Engineer: The target is 2-isopropylmalate synthase from Bacteroidota, possibly just one domain of it.

Target sequence: MQEVYQEFLKLADRKKVINDEDILLLTGEERAEKKRIKLDHLQVVSGKGVRAVASITLDIAGEKFEATASGNGPVDAGIKALKRIINREMTLQEFLIQAIAKGSDDTGKVHMQVEHQGSVYYGFSGNTDIITASIEAYIDAINKFVD

Starting minibinder: SRLMERARRFFVEYIQSLFPSVSEDQAADAFELMIEVLSEILQSRDRRRRLEELADEVYQRLQNEHGFSEEQAPVILDYMMYRLEQVVERAERQ

The two are predicted to dock like this:
Amino acid sequence: MQEVYQEFLKLADRKKVINDEDILLLTGEERAEKKRIKLDHLQVVSGKGVRAVASITLDIAGEKFEATASGNGPVDAGIKALKRIINREMTLQEFLIQAIAKGSDDTGKVHMQVEHQGSVYYGFSGNTDIITASIEAYIDAINKFVD
Amino acid sequence: SRLMERARRFFVEYIQSLFPSVSEDQAADAFELMIEVLSEILQSRDRRRRLEELADEVYQRLQNEHGFSEEQAPVILDYMMYRLEQVVERAERQ
Repeated sequence: MQEVYQEFLKLADRKKVINDEDILLLTGEERAEKKRIKLDHLQVVSGKGVRAVASITLDIAGEKFEATASGNGPVDAGIKALKRIINREMTLQEFLIQAIAKGSDDTGKVHMQVEHQGSVYYGFSGNTDIITASIEAYIDAINKFVD
Repeated sequence: SRLMERARRFFVEYIQSLFPSVSEDQAADAFELMIEVLSEILQSRDRRRRLEELADEVYQRLQNEHGFSEEQAPVILDYMMYRLEQVVERAERQ
């Protein structure tokens, strides 16, 4: 009896600190408001035995910027192209891809950690095109410190 | 509350979509851990620093207290940290 009551008090105390707006962010219901940096266009050419080349267009606060770069793979090329537009010190710290279910048309989930000035920022995206999801996850992370 | 139950259900369903072998109870335990951690972060003077400090502890608890594998725990941790970061970012803007 007393142990159940103590657990209830702990739960009630947590609810006092956590407001409804906080909980809404945990539901996965993201607002439709646009982030400062948006992916407008991404084209990647890659294959066995060739360097990947990416062409990217970013929409930054309503203005479009284009860049190209080559890389060791499609995601690396895309991030290097992005970095030619976003001139900030940032390093991909971790890159995790997880499929949700069987099938070639299932959405892949991409988790990224981007380091900026000693802090780690988390990005997340899902897309049937895993290369696009990866670039979107990277952008999702950097939107937290690019202004 | 109904909103908290929606958040728990969403989290559980998301974890199970990533790892179908994870039971509803196991996923719910991870959600409760996330809520516990969120409460600690919101009470901190420096919320972003506290979020970063807690990551290793949460990882260890996912494995040692809640039985998530070495393959599951990093992915679940990243998702938890992503959601917690969303709350921290909004709180810092207020």

Analyst: All structures and binding outcomes here are predictions, with no measurements behind them.

Engineer: Could L18Y+D78W+E89K boost the binder's predicted affinity?

Analyst: No, it likely reduces binding. In the parent sequence, L18 touches target Q98 and K109, D78 hydrogen-bonds to target Q113, and E89 lies against target K144. Larger rings may crowd the interface and lysine may repel K144, but the variant has no reliable pose to check.

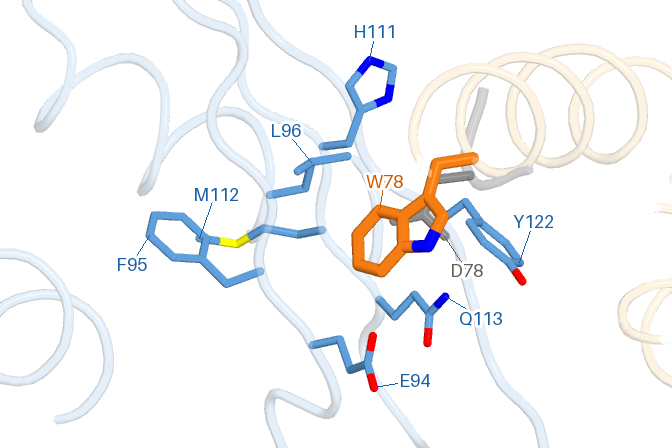
D78W near target E94, L96, H111 and Q113, with the old side chain gray, the new one orange and target residues blue. In every panel, a dashed line is a polar contact in that particular model; only those that persist from model to model count as bonds in the text.

Engineer: Is L42D+R83F+R90H expected to be a stronger or weaker binder?

Analyst: Much weaker, by prediction, with no dependable pose. It puts a charge where L42 meets the target's nonpolar V17 and I18. It also removes the salt bridges from R83 to target E30 and from R90 to target E21 and D22. Any of these could matter.

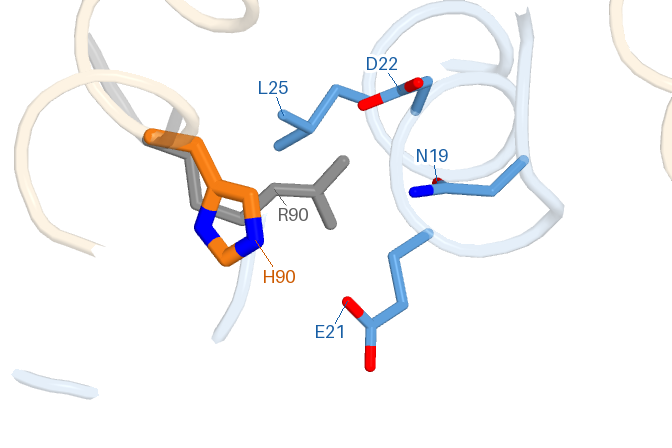
R90H, overlaid on the parent's pose, beside target N19, E21, D22 and L25.

Engineer: Suppose Y14L is introduced. What happens to modelled binding?

Analyst: It probably weakens sharply, and the pose becomes uncertain. Y14, on the binder's first helix, rests against target K109 and F124. Leucine is still hydrophobic, so I infer that tyrosine's reach, ring or hydroxyl matters.

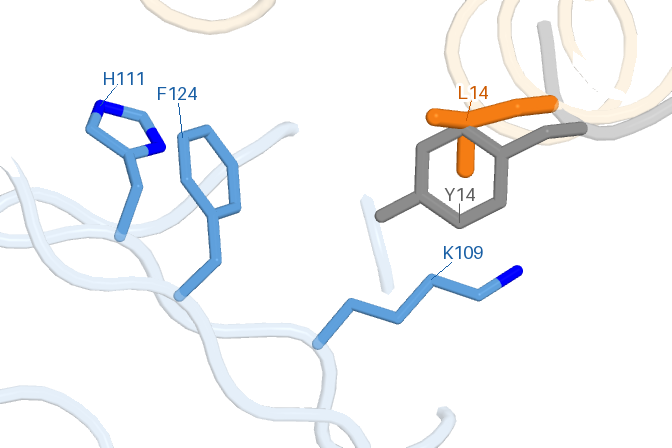
Y14L with target K109, H111 and F124.

Engineer: Does D78L improve computed binding, or is it a liability?

Analyst: It greatly improves predicted binding and becomes the parent sequence. On the fourth helix, aspartate bonds to target Q113 but sits near the like charge of target E94. Leucine nestles against Q98, H111 and Y122 on the target's strands, plausibly relieving repulsion and the cost of burying a charge. Binder S17 also gains a backbone hydrogen bond with target S104, while binder L18 and L51 reach target A101 and Y122, respectively.

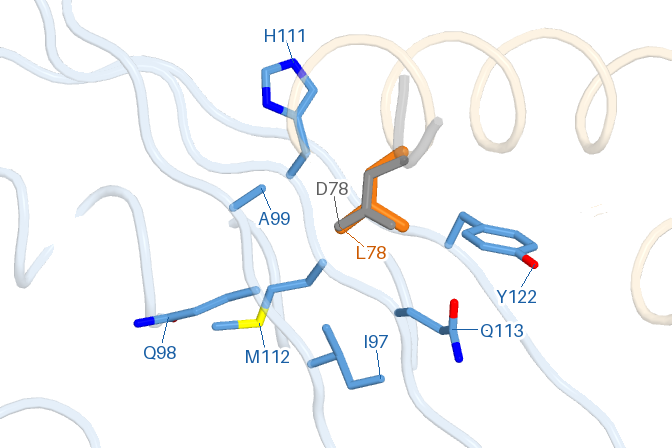
D78L among target Q98, H111, Q113 and Y122.

Engineer: Rank L18M against the new parent sequence. Which is predicted to bind more strongly?

Analyst: The parent, as modelled. Both side chains touch target A101 and K109, though binder L78 loses target Q98 in the variant. The contacts explain little; methionine's flexibility may be a cost.

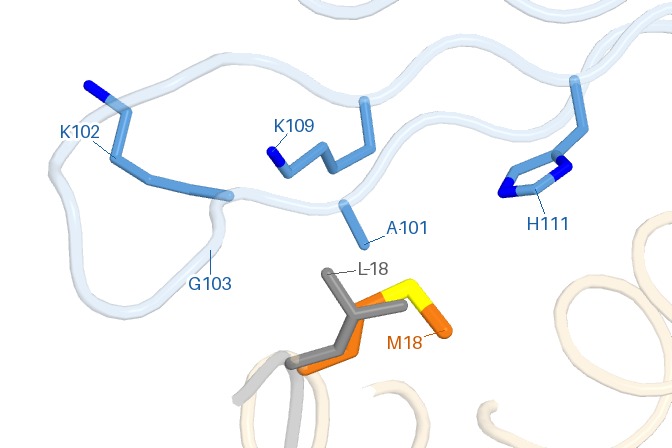
L18M with target A101 and K109.

Engineer: Quick check on F10H+E52M+E85F: gain, loss or wash?

Analyst: A large predicted loss, without a trustworthy pose. F10 lies over target T27 and G28. E52 and E85 hydrogen-bond to the backbone of target V120 and Y122, respectively, and E85 pairs with target K144. Methionine and phenylalanine cannot replace those bonds, though no substitution is isolated.

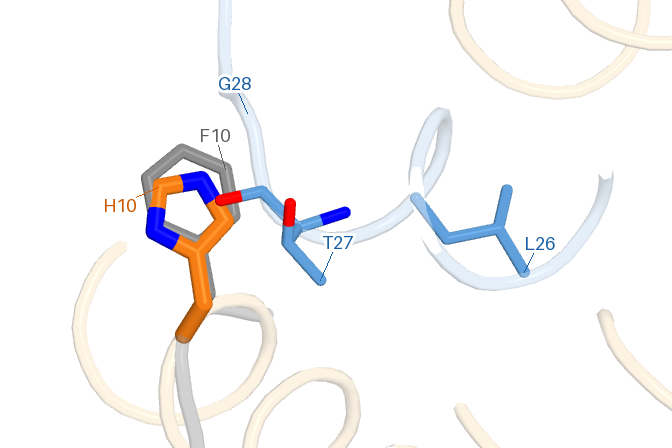
F10H, superimposed on the parent's pose, near target L26, T27 and G28.

Engineer: Could M4I+A27G+L78D raise the expected affinity?

Analyst: No, it likely lowers it. Binder I4 keeps target I23 and adds L11, while binder position 27 makes no lasting contact either way. D78 returns to target L96 and Q113, and the bond from binder S17 to target S104 disappears. Given round 4, I suspect the aspartate.

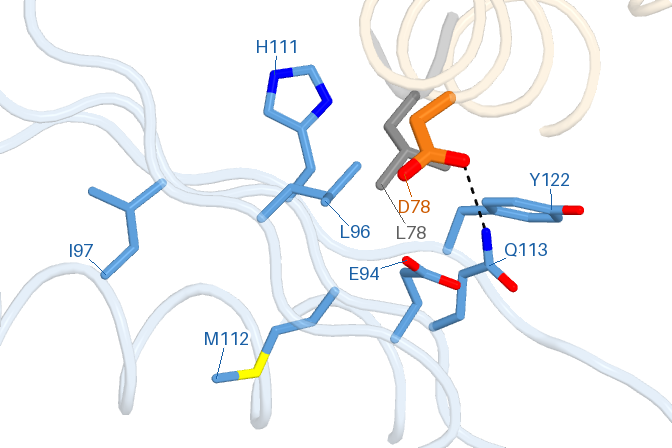
L78D near target E94, L96, H111 and Q113.

Engineer: With R48L, is the binder modelled as stronger or weaker?

Analyst: Weaker, the prediction says. From the third helix, R48 donates a hydrogen bond to the backbone of target V120 and leans on Y121. Leucine, shorter and without a side-chain donor, keeps neither contact, and binder L51 loses target Y122.

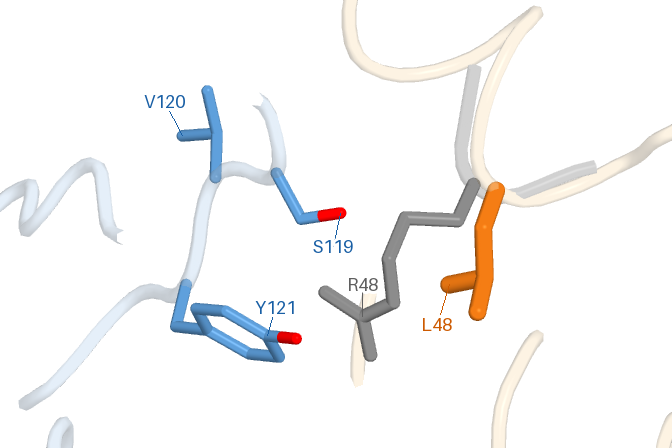
R48L beside target S119, V120 and Y121.

Engineer: Suppose we introduce Y79H. How does predicted binding respond?

Analyst: Probably little change, so the parent sequence stays. Histidine preserves tyrosine's contact with target H111 and adds a hydrogen bond to it, while binder L78 loses target Q98. Either ring seems acceptable.

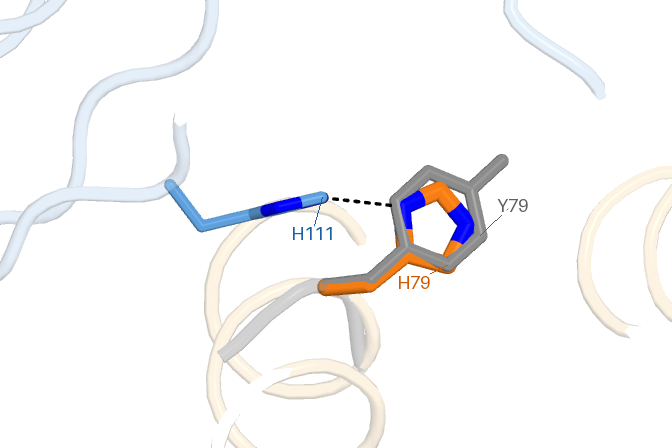
Y79H with target H111.

Engineer: Is L78Q an improvement or a liability?

Analyst: A predicted liability. Glutamine keeps target H111 but gives up leucine's contacts with target Q98 and Y122. Since glutamine is neutral, leucine's advantage seems to involve nonpolar fit as well as the absence of charge.

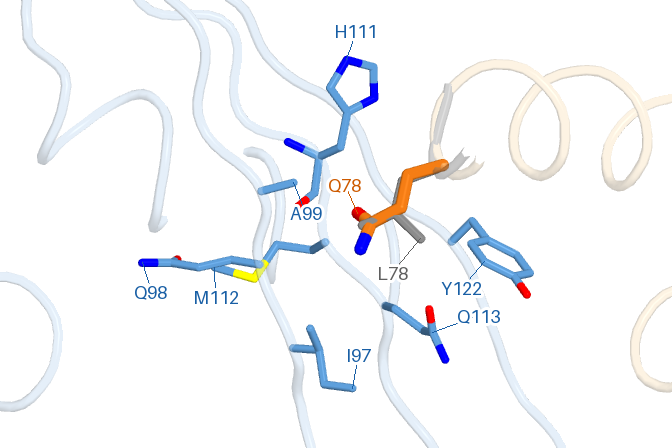
L78Q among target Q98, H111 and Y122.

Engineer: Which has the higher predicted affinity, Y14E+L51W+M81F or the parent sequence?

Analyst: The parent is modelled as far stronger, and the variant has no well-defined pose. Y14 now hydrogen-bonds to target H111 and touches F124, while L51 and M81 both meet target Y122. Losing the tyrosine may hurt as in round 3, and the bulkier rings could crowd Y122.

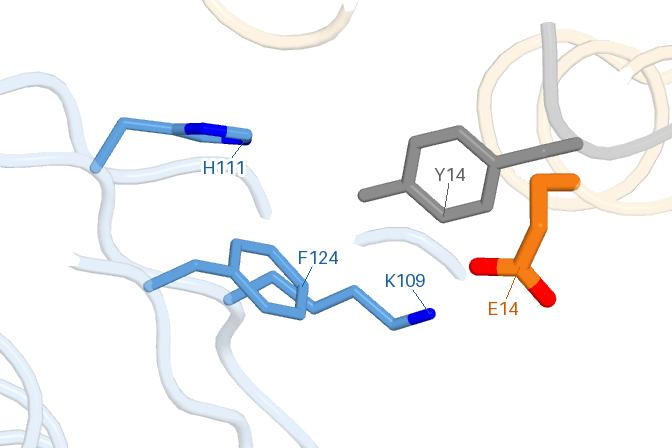
Y14E with target K109, H111 and F124.

Engineer: Y14Q+M34F+L38M: gain, loss or wash?

Analyst: A heavy computed loss. On the second helix, F34 keeps target L26, and M38 keeps target I18 while adding L26. Binder Q14, however, loses tyrosine's hold on target H111 and F124. That makes it the likeliest cause, though it isn't isolated.

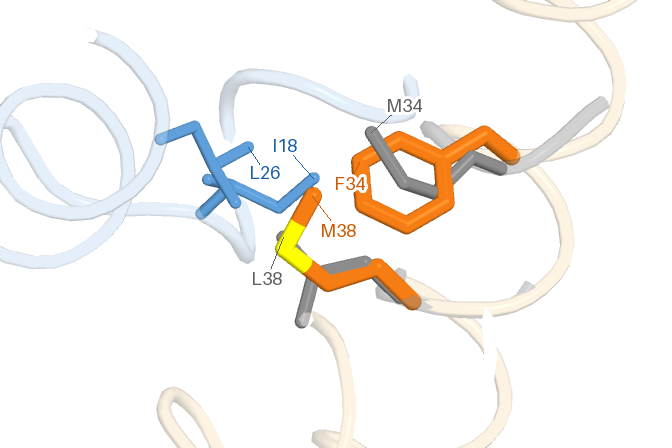
L38M and M34F beside target I18 and L26.

Engineer: Could R83Y strengthen modelled binding?

Analyst: No, it likely reduces it. In this parent, R83 only grazes target L25, L26 and G28. Tyrosine settles against L26, but binder L51 and L78 lose target Y122 and Q98, respectively. The local contact may come at the expense of fit along the strands.

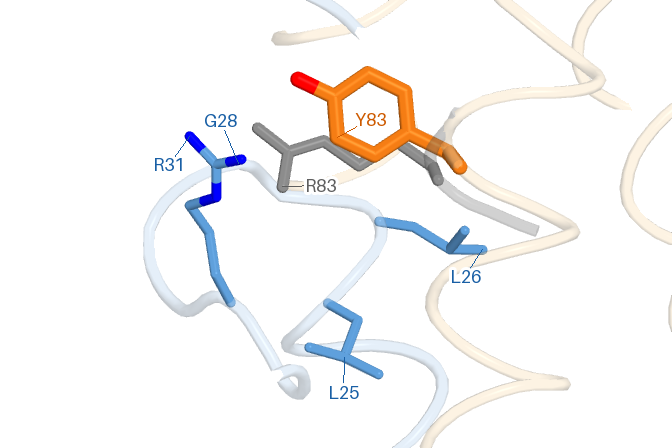
R83Y near target L25, L26, G28 and R31.

Engineer: Would A7R be expected to make a stronger or weaker binder?

Analyst: Weaker, as computed. Alanine tucks against target L26 and T27. Arginine trades L26 for target I23 and hydrogen-bonds to T27, while binder F10 loses target G28 and binder V87 loses target L25. A long side chain may disturb this close approach.

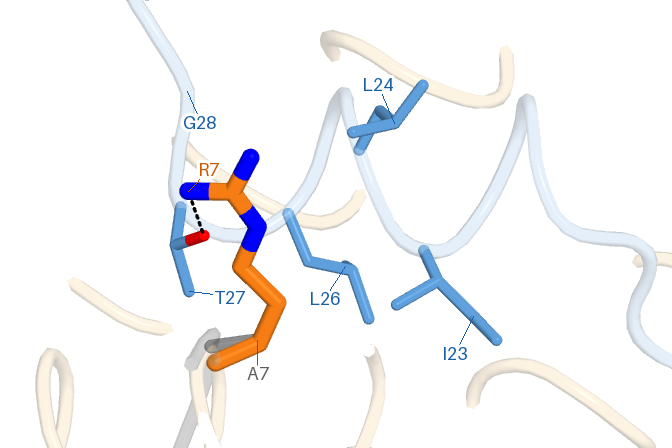
A7R with target I23, L26, T27 and G28.

Engineer: Suppose E32S goes in. What happens?

Analyst: Probably very little, and the parent sequence is retained. Neither side chain holds a lasting target contact, which fits a neutral result, although binder Q86 picks up target L25.

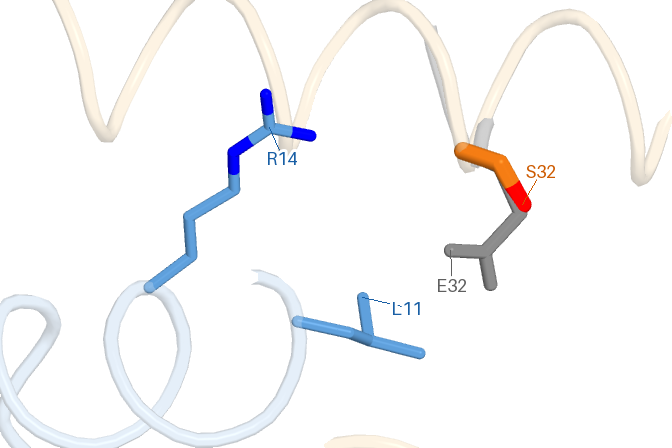
E32S with target L11 and R14.

Engineer: Does F10E+M34L+Y82W help or hinder?

Analyst: It improves predicted binding, and all three substitutions carry forward. E10 swaps phenylalanine's nonpolar contacts for a hydrogen bond to the backbone of target G28. L34 keeps target L26, which binder L38 now reaches too. W82 covers target Y122, G123 and F124 as tyrosine does, and hydrogen-bonds to target D140. Tyrosine makes that bond in several losing variants, so it may not explain the gain, and no single substitution can take the credit.

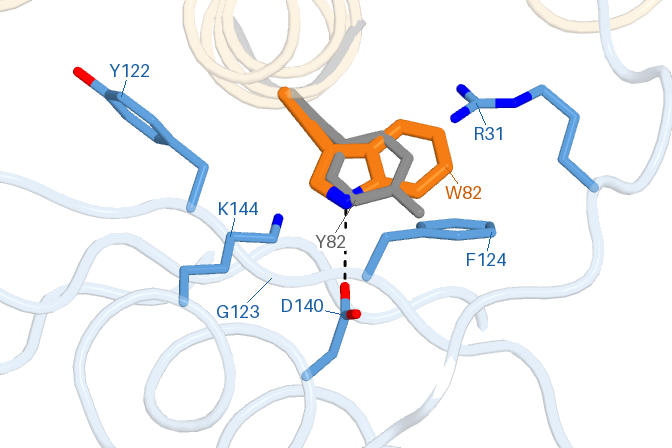
Y82W among target Y122, G123, F124, D140 and K144.

Engineer: How does R6F+L78M+R90I rank against that parent sequence?

Analyst: The parent is predicted to bind far more strongly. F6 gives up the salt bridge to target E29, and I90 those to target E21 and D22. M78 shifts from target Q98 and Y122 toward E94, L96 and Q113, and binder Y14 loses target H111. Lost charge pairing and altered fit could both contribute.

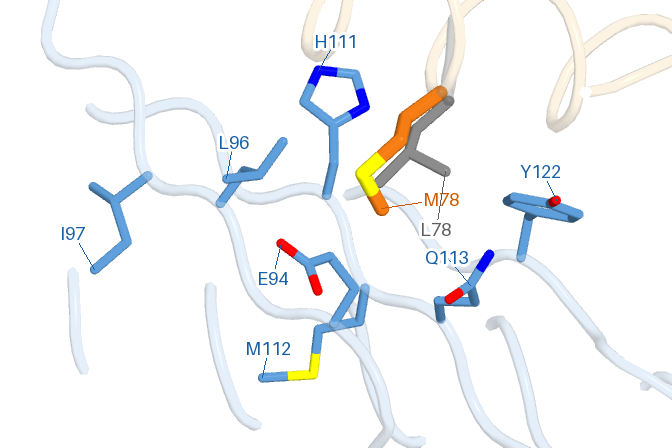
L78M near target E94, L96, H111, Q113 and Y122.

Engineer: Which design is best overall?

Analyst: The one from round 16, carrying F10E+M34L+D78L+Y82W. It has a confidently modelled interface and far better predicted binding than the start.

Final sequence: SRLMERARREFVEYIQSLFPSVSEDQAADAFELLIEVLSEILQSRDRRRRLEELADEVYQRLQNEHGFSEEQAPVILLYMMWRLEQVVERAERQ

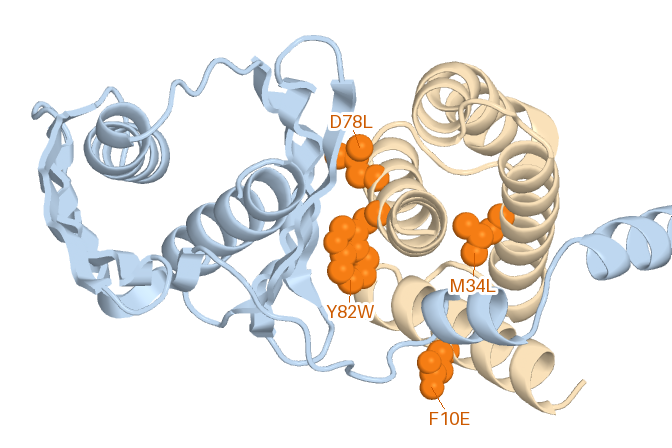
The final complex, with the target pale blue, the binder pale orange and side chains that differ from the start as orange spheres.

Engineer: What does this target want from a binder?

Analyst: The predictions most clearly favor binder L78 against target Q98, H111 and Y122, and binder Y14 beside target K109, H111 and F124. Single substitutions also support leucine at binder position 18, a small residue at 7, and arginines at 48 and 83, which can bond to the target's backbone. Binder 79 tolerates histidine, and 32 serine.

With evidence only from combined substitutions, they favor E10 and W82 in the binder, and its leucines at 34, 38 and 42 against the nonpolar patch around target I18 and L26. The same caution applies to keeping binder R6 and R90 paired with target acids, and binder E52 and E85 bonded to the target's strand.

They argue against aspartate or glutamine at binder 78, replacing its Y14, or swapping its charged anchors for hydrophobic residues. An extra contact is no guarantee of better predicted binding, especially when others are lost elsewhere.